The site on this glutaredoxin from Actinomycetes posed a problem of mixed chemistry. An exposed phenylalanine lay among prolines and a valine, with an aspartate, histidines and a glycine-rich loop close by. A binder had to cover the greasy surface while compensating the polar groups for any water it displaced. Here the binder was a nanobody of 116 residues.

Target sequence: MAEGVRGAVLVTLSDREDAEELAEQLLEQGYEPCLVHRDMLAGEDDAEDVDWVIEVHTGPHGGPAVFDEPHLAALAEDYGGFAAAE

Starting nanobody: QVQLQESGGGLVQAGGSLRLSCVASGRSLSDYVMVWFRQAPGKERKFVAAIGGSLIEYAESVKGRFTISRDNAKNTVHLQMNSLKPEDTAVYYCHSYNSMLGEEYWGKGTQVTVSS

The two are predicted to dock like this:
């Protein structure tokens, strides 16, 4: 987690391989993604319906990722997912 | 062709204030994120403050002391720096970008030196 910087974006996908691929793509674009596994949606106890969350704290410019939310959302949509500012 | 020009840097005593300006020429950057970075000698460039639309963010080390503001009519962004400390000494860079368009611009920087 980047100290002294706020405005993270959470990119959520349902497929692990897609999330790993998108995280790799984000690295190539200069982001610093952190992939986090979540095993429940909105408090529901369904282990087969697991979210894969990419935490993005900084953009390629070195500032808060929240300013890049539209770009990150467009990428997430290509994988059937979504992005939301934290 | 867009160019960013910083001004307002200089030498100031600790506890003092400076106001930096960054003027863009070539086109309106009202839809762009405007960012201030700083780079101290021998250190990596670090985020200071950003403004995009109504969203404003600061690095924790400057929050409460620095204020970013924007005048779209003049294509200008400002950084009001109060309660300056020696650790604020750096070259301050203006940066502008739009990730949807894949465009970014950098200014040449302005030196801020805070003496004790």

All structures and binding effects described here were computed, and none was measured. Residues are numbered sequentially along each chain, without an antibody numbering scheme.

In the starting model, the binder's V33, A50, L55 and E57 gathered around target F67. Framework residues F37 and F47 lay against the target loop from H61 to P64, while Y97, S99 and M100 of CDR3 reached target H61, D68, P70 and H71.

## Mutant 1: G52P/Y97S/S99N

Binder G52, in CDR2, only grazed target F67. In CDR3, Y97 hydrogen-bonded to target H61 and D68, while S99 bonded to the same aspartate and touched target H71. The way I see the prediction, G52P/Y97S/S99N was a large loss for binding, and the starting design stayed.

The mutant could not be placed reliably on the target. Removing the tyrosine ring or stiffening CDR2 with proline might have hurt, but no single substitution could be blamed.

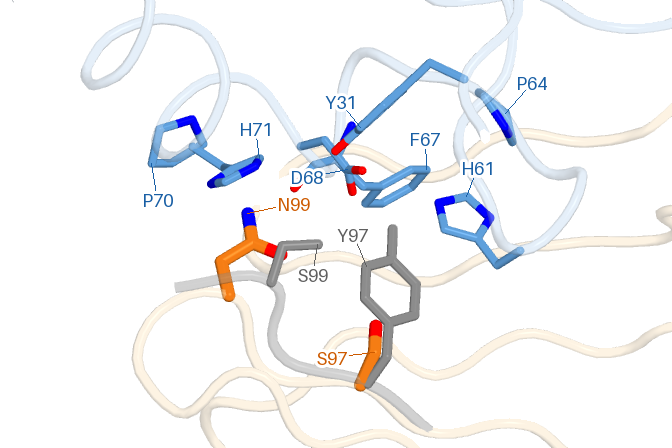
S99N and Y97S laid onto the earlier design's pose, with old side chains in gray, new ones in orange, and target residues including H61, D68 and H71 in blue. Each close-up shows one of several predicted models, with close polar atoms joined by dashes; the text follows the consensus of the predictions, so the two can differ.

## Mutant 2: E57M

E57, in CDR2, rested against target P64 and F67. With E57M, the binder was expected to bind about as tightly as before, so the substitution was not adopted.

Methionine kept those contacts and also reached target R6. Both side chains are long and flexible, which suggested that the glutamate's charge was dispensable.

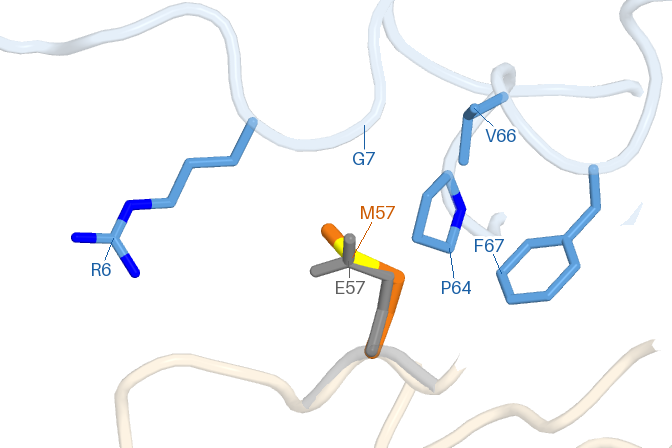
E57M beside target R6, P64 and F67.

## Mutant 3: Y97Q/S99V/M100F

These substitutions all fell in CDR3, where Y97 hydrogen-bonded to target H61 and D68, S99 bonded to target D68, and M100 lay on target P70 and H71. Y97Q/S99V/M100F was predicted to be unfavorable for binding and was dropped.

No dependable binding geometry emerged. Valine lacks serine's hydroxyl and glutamine lacks tyrosine's ring, so the fit around target D68 may have suffered, though the effects could not be separated.

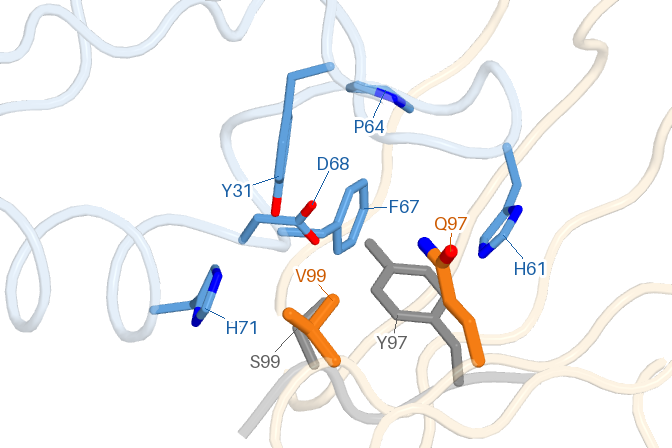
Y97Q and S99V near target H61, D68 and H71.

## Mutant 4: V33L

V33, in CDR1, touched target F67. Status of V33L: predicted affinity was about level with the best design so far, and valine stayed.

Leucine reached target H61 as well as F67, and binder H95 gained a hydrogen bond to the backbone of target H61. However, binder F37 lost contact with that histidine, and binder Y97 and S99 lost their hydrogen bonds to target D68. Gains and losses across the interface apparently cancelled.

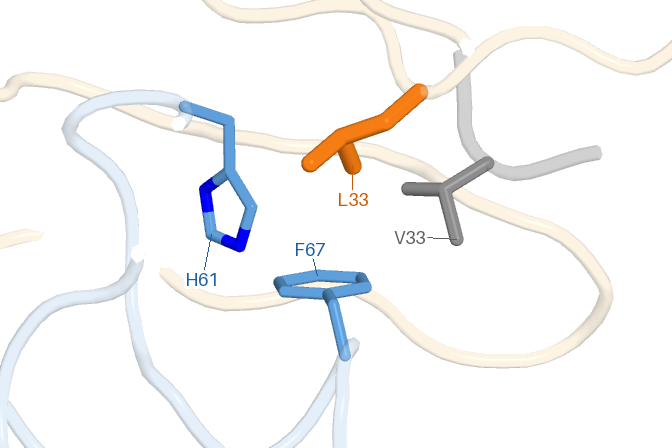
V33L with target H61 and F67.

## Mutant 5: M100F

Binder M100 lay against P70 and H71 in a target helix. On its own, M100F was computed to be neutral for binding and was not kept.

Phenylalanine covered the same residues, so either large hydrophobic side chain seemed adequate. This pointed to Y97Q, S99V or both as the likelier trouble in mutant 3.

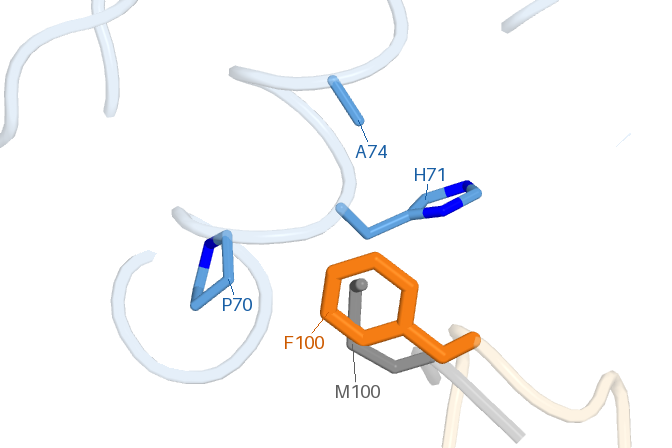
M100F facing target P70, H71 and A74.

## Mutant 6: A50L

The methyl group of A50, in CDR2, sat against target F67. As I read the model, A50L was a major loss for binding, and alanine remained.

There was no trustworthy complex to inspect. Where a methyl group already reaches its partner, there may be little spare room, and leucine probably crowded the target's ring.

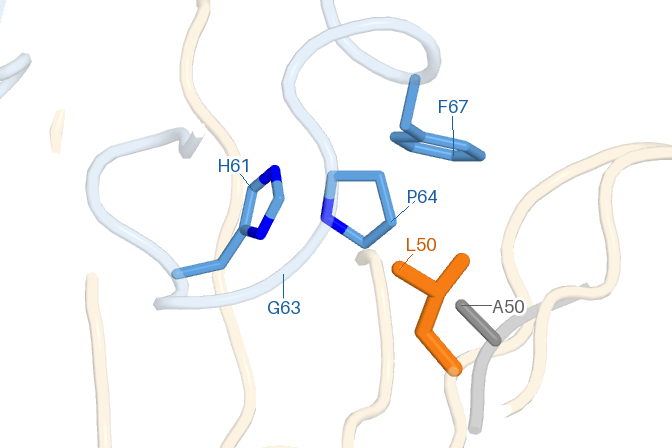
A50L near target H61, P64 and F67.

## Mutant 7: L55I

L55, also in CDR2, contacted target V66 and F67. With L55I, the binder was expected to hold on about as tightly, which left the starting design in place.

Isoleucine touched the same residues. This hydrophobic patch seemed indifferent to where the side chain branched.

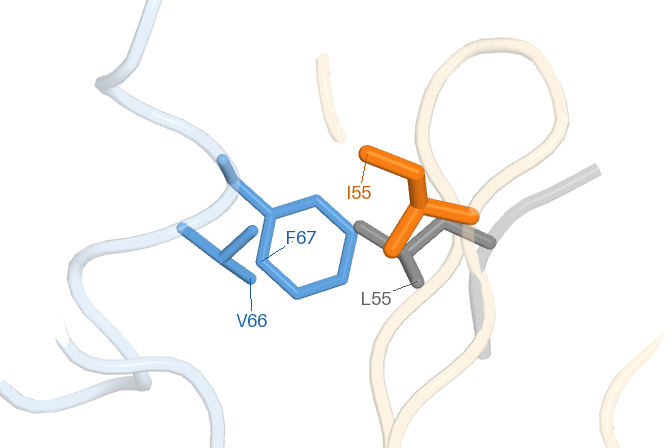
L55I alongside target V66 and F67.

## Mutant 8: G52E/E57M/Y97R

Binder G52 barely reached target F67, binder E57 leaned on target P64 and F67, and binder Y97 hydrogen-bonded to target H61 and D68. G52E/E57M/Y97R was predicted to be favorable for binding. It became the best design so far, and all three substitutions were carried forward.

Binder R97 formed a salt bridge with target D68, binder E52 settled against target F67, and binder M57 spanned target R6, G7, P64 and F67. Meanwhile, binder S99 lost its hydrogen bond to target D68, and binder F37 lost touch with target G62. The salt bridge was a plausible source of the gain, but only E57M had been tried alone, with little effect, so the credit belonged to the combination.

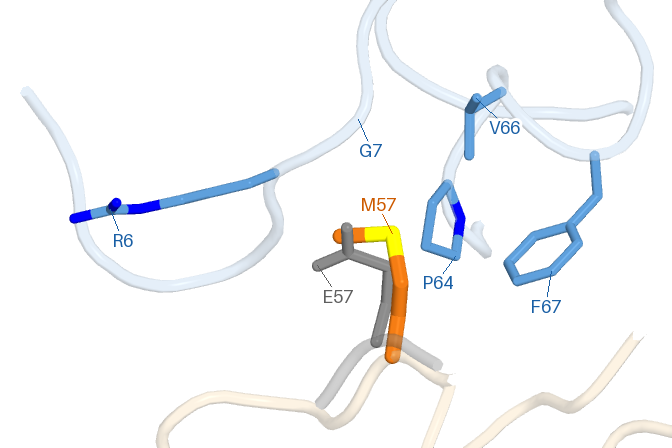
E57M among target R6, G7, P64 and F67.

## Mutant 9: R97K

Binder R97 was paired with target D68 in a salt bridge. Status of R97K: predicted affinity fell far below that of the best design so far, so arginine was retained.

The lysine mutant had no convincing placement. Positive charge alone was evidently insufficient. Arginine reaches farther, and its flat guanidinium group can meet a carboxylate in ways that lysine's amine cannot. The earlier tyrosine was also a long hydrogen-bond donor with a flat group, hinting that shape mattered.

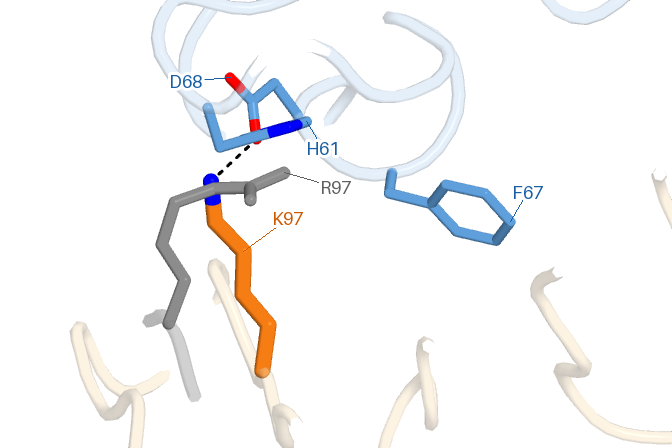
R97K with target H61, F67 and D68.

## Mutant 10: A50P/A59T/S99V

Binder A50 touched target F67, binder S99 touched target H71, and A59 in CDR2 had no lasting target contact. The way I see it, A50P/A59T/S99V was a heavy predicted loss for binding, and it was discarded.

The model gave no reliable arrangement of the two proteins. Proline could have distorted the strand beneath target F67, and S99V had now appeared in two unfavorable mutants, but neither was tested alone.

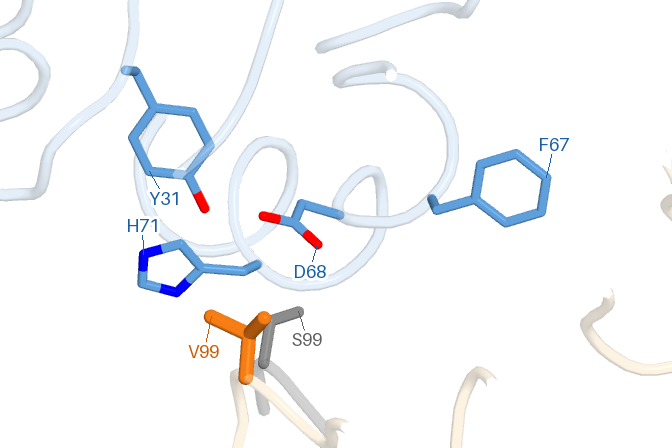
S99V near target Y31, D68 and H71.

## Mutant 11: Y32W

Y32, in CDR1, made no persistent contact with the target. With Y32W, the binder was expected to bind much as before, and tyrosine was kept.

Tryptophan did not engage the target either, which probably explained why its larger ring made little difference.

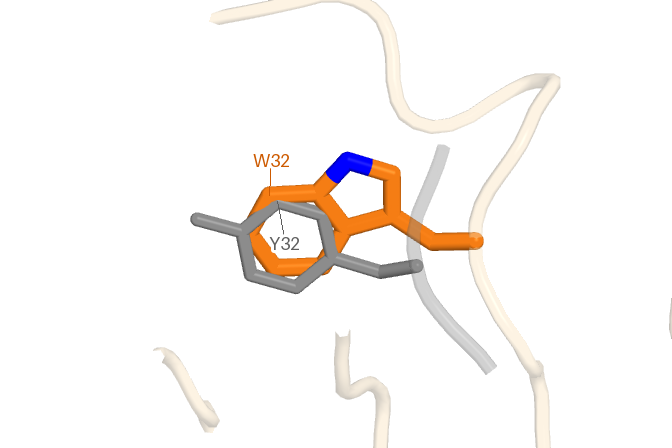
Y32W, with no target residue close enough to be drawn.

## Mutant 12: A59T

Binder A59, which lacked a steady partner on the target, was next changed by itself. A59T was neutral for predicted binding and was not carried forward.

Threonine found no partner either. The loss in mutant 10 therefore more likely came from A50P, S99V or both.

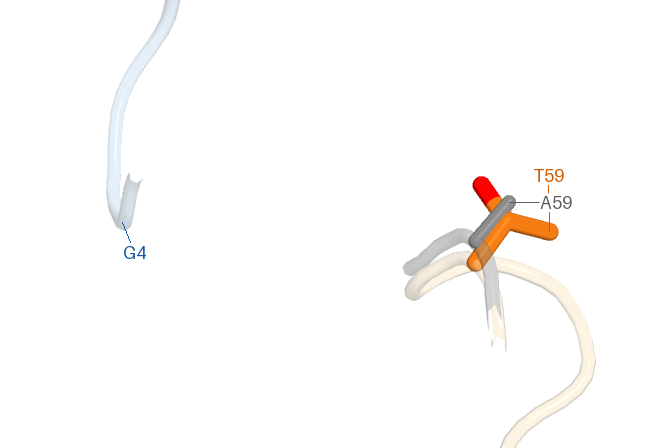
A59T with target G4.

## Mutant 13: M57A

Binder M57 stretched across target R6, G7, P64 and F67. Status of M57A: computed affinity was sharply diminished relative to the best design so far, and methionine stayed.

No bound structure could be assigned with confidence. Since glutamate and methionine had performed alike in mutant 2, length was the likely issue: alanine was probably too short to cover target P64 and F67.

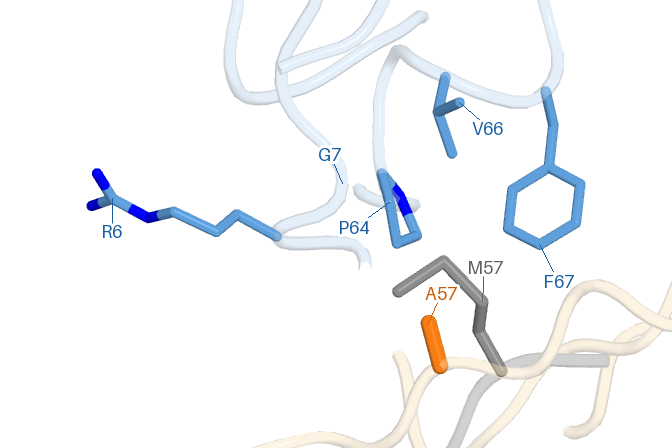
M57A near target R6, G7, P64 and F67.

## Mutant 14: E52K

Binder E52 lay against target F67, and E52K reversed its charge. As I read the prediction, this was a large gain for binding. The mutant became the best design so far.

Lysine still rested on target F67. Binder S99 regained its hydrogen bond to target D68 and binder M100 reached target A74, while binder M57 let go of target R6. Lysine's hydrocarbon stem suits an aromatic neighbor, and its positive charge may have been more welcome than glutamate's negative one on this acidic target. K52 made no salt bridge, however, so that explanation remained an inference.

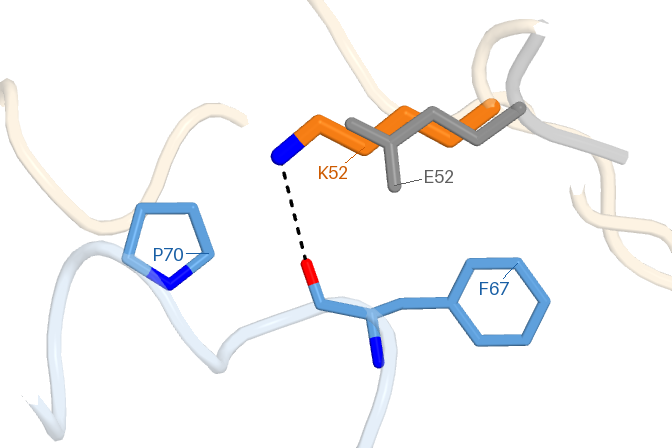
E52K beside target F67 and P70.

## Mutant 15: S99G

Binder S99 now hydrogen-bonded to target D68, and it both touched target H71 and bonded to it through the backbone. With S99G, the binder was expected to bind far less tightly, so serine was retained.

The mutant yielded no credible complex. The missing hydrogen bond to target D68 was unlikely to be the whole reason, because mutants 4 and 8 had lost it without an overall penalty. Glycine also removes side-chain packing and loosens the backbone, which may have unsettled CDR3.

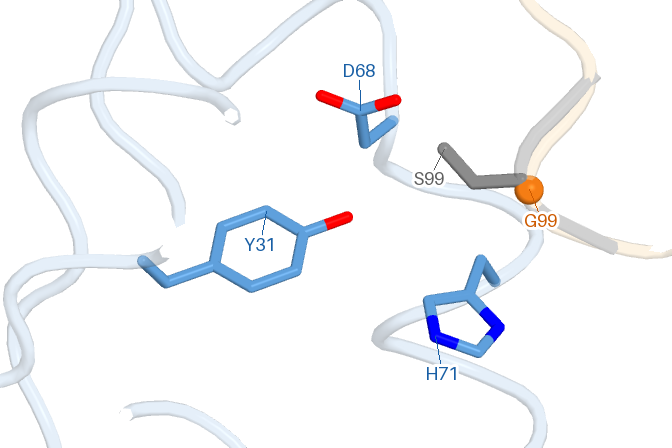
S99G laid onto the earlier design's pose, with target Y31, D68 and H71.

## Mutant 16: A50I

Binder A50 still sat against target F67. A50I was modelled as strongly unfavorable for binding and was rejected.

The binder could not be positioned with any certainty. Isoleucine thus fared as leucine had in the starting design, supporting the idea that this spot had no room for a bulky side chain.

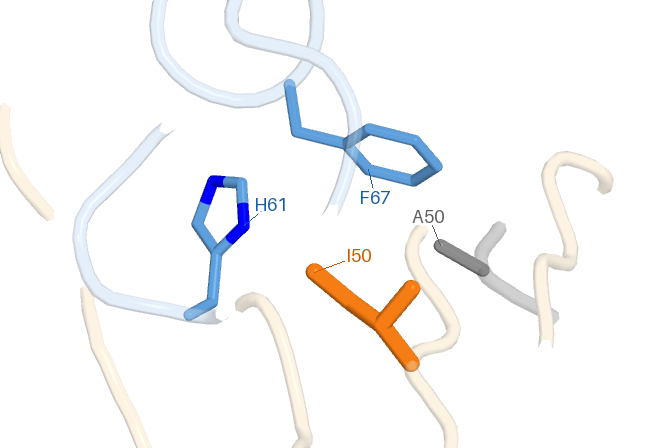
A50I next to target H61 and F67.

## The final design and what the target favored

The best design overall was mutant 14, which differed from the start by G52K/E57M/Y97R. It was predicted to bind far better than the starting nanobody, although confidence in its modelled interface was only moderate.

Final nanobody: QVQLQESGGGLVQAGGSLRLSCVASGRSLSDYVMVWFRQAPGKERKFVAAIKGSLIMYAESVKGRFTISRDNAKNTVHLQMNSLKPEDTAVYYCHSRNSMLGEEYWGKGTQVTVSS

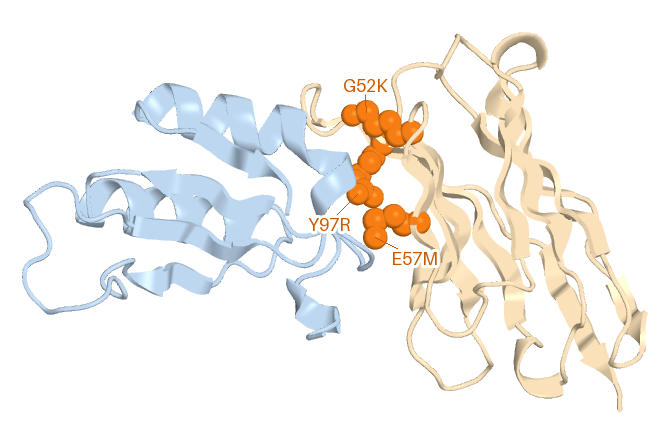
The whole final complex, with the target in pale blue, the binder in pale orange, and side chains that differ from the start as orange spheres.

The predictions favored a close-fitting cradle for target F67, built from a small alanine at binder position 50, a long side chain at 57, and lysine in preference to glutamate at 52. Aliphatic residues completed it, with valine or leucine at 33 and leucine or isoleucine at 55.

Beside that cradle, they favored binder R97 and S99 facing target D68, and a large hydrophobic residue at binder position 100 over target P70 and H71. Binder F37, F47, E104 and W106 met the target loop from H61 to P64 but were never varied, while the changes tried at binder positions 32 and 59 offered little. What the predictions warned against in the binder was bulk at 50, shortening to alanine at 57, lysine in place of arginine at 97, and glycine at 99.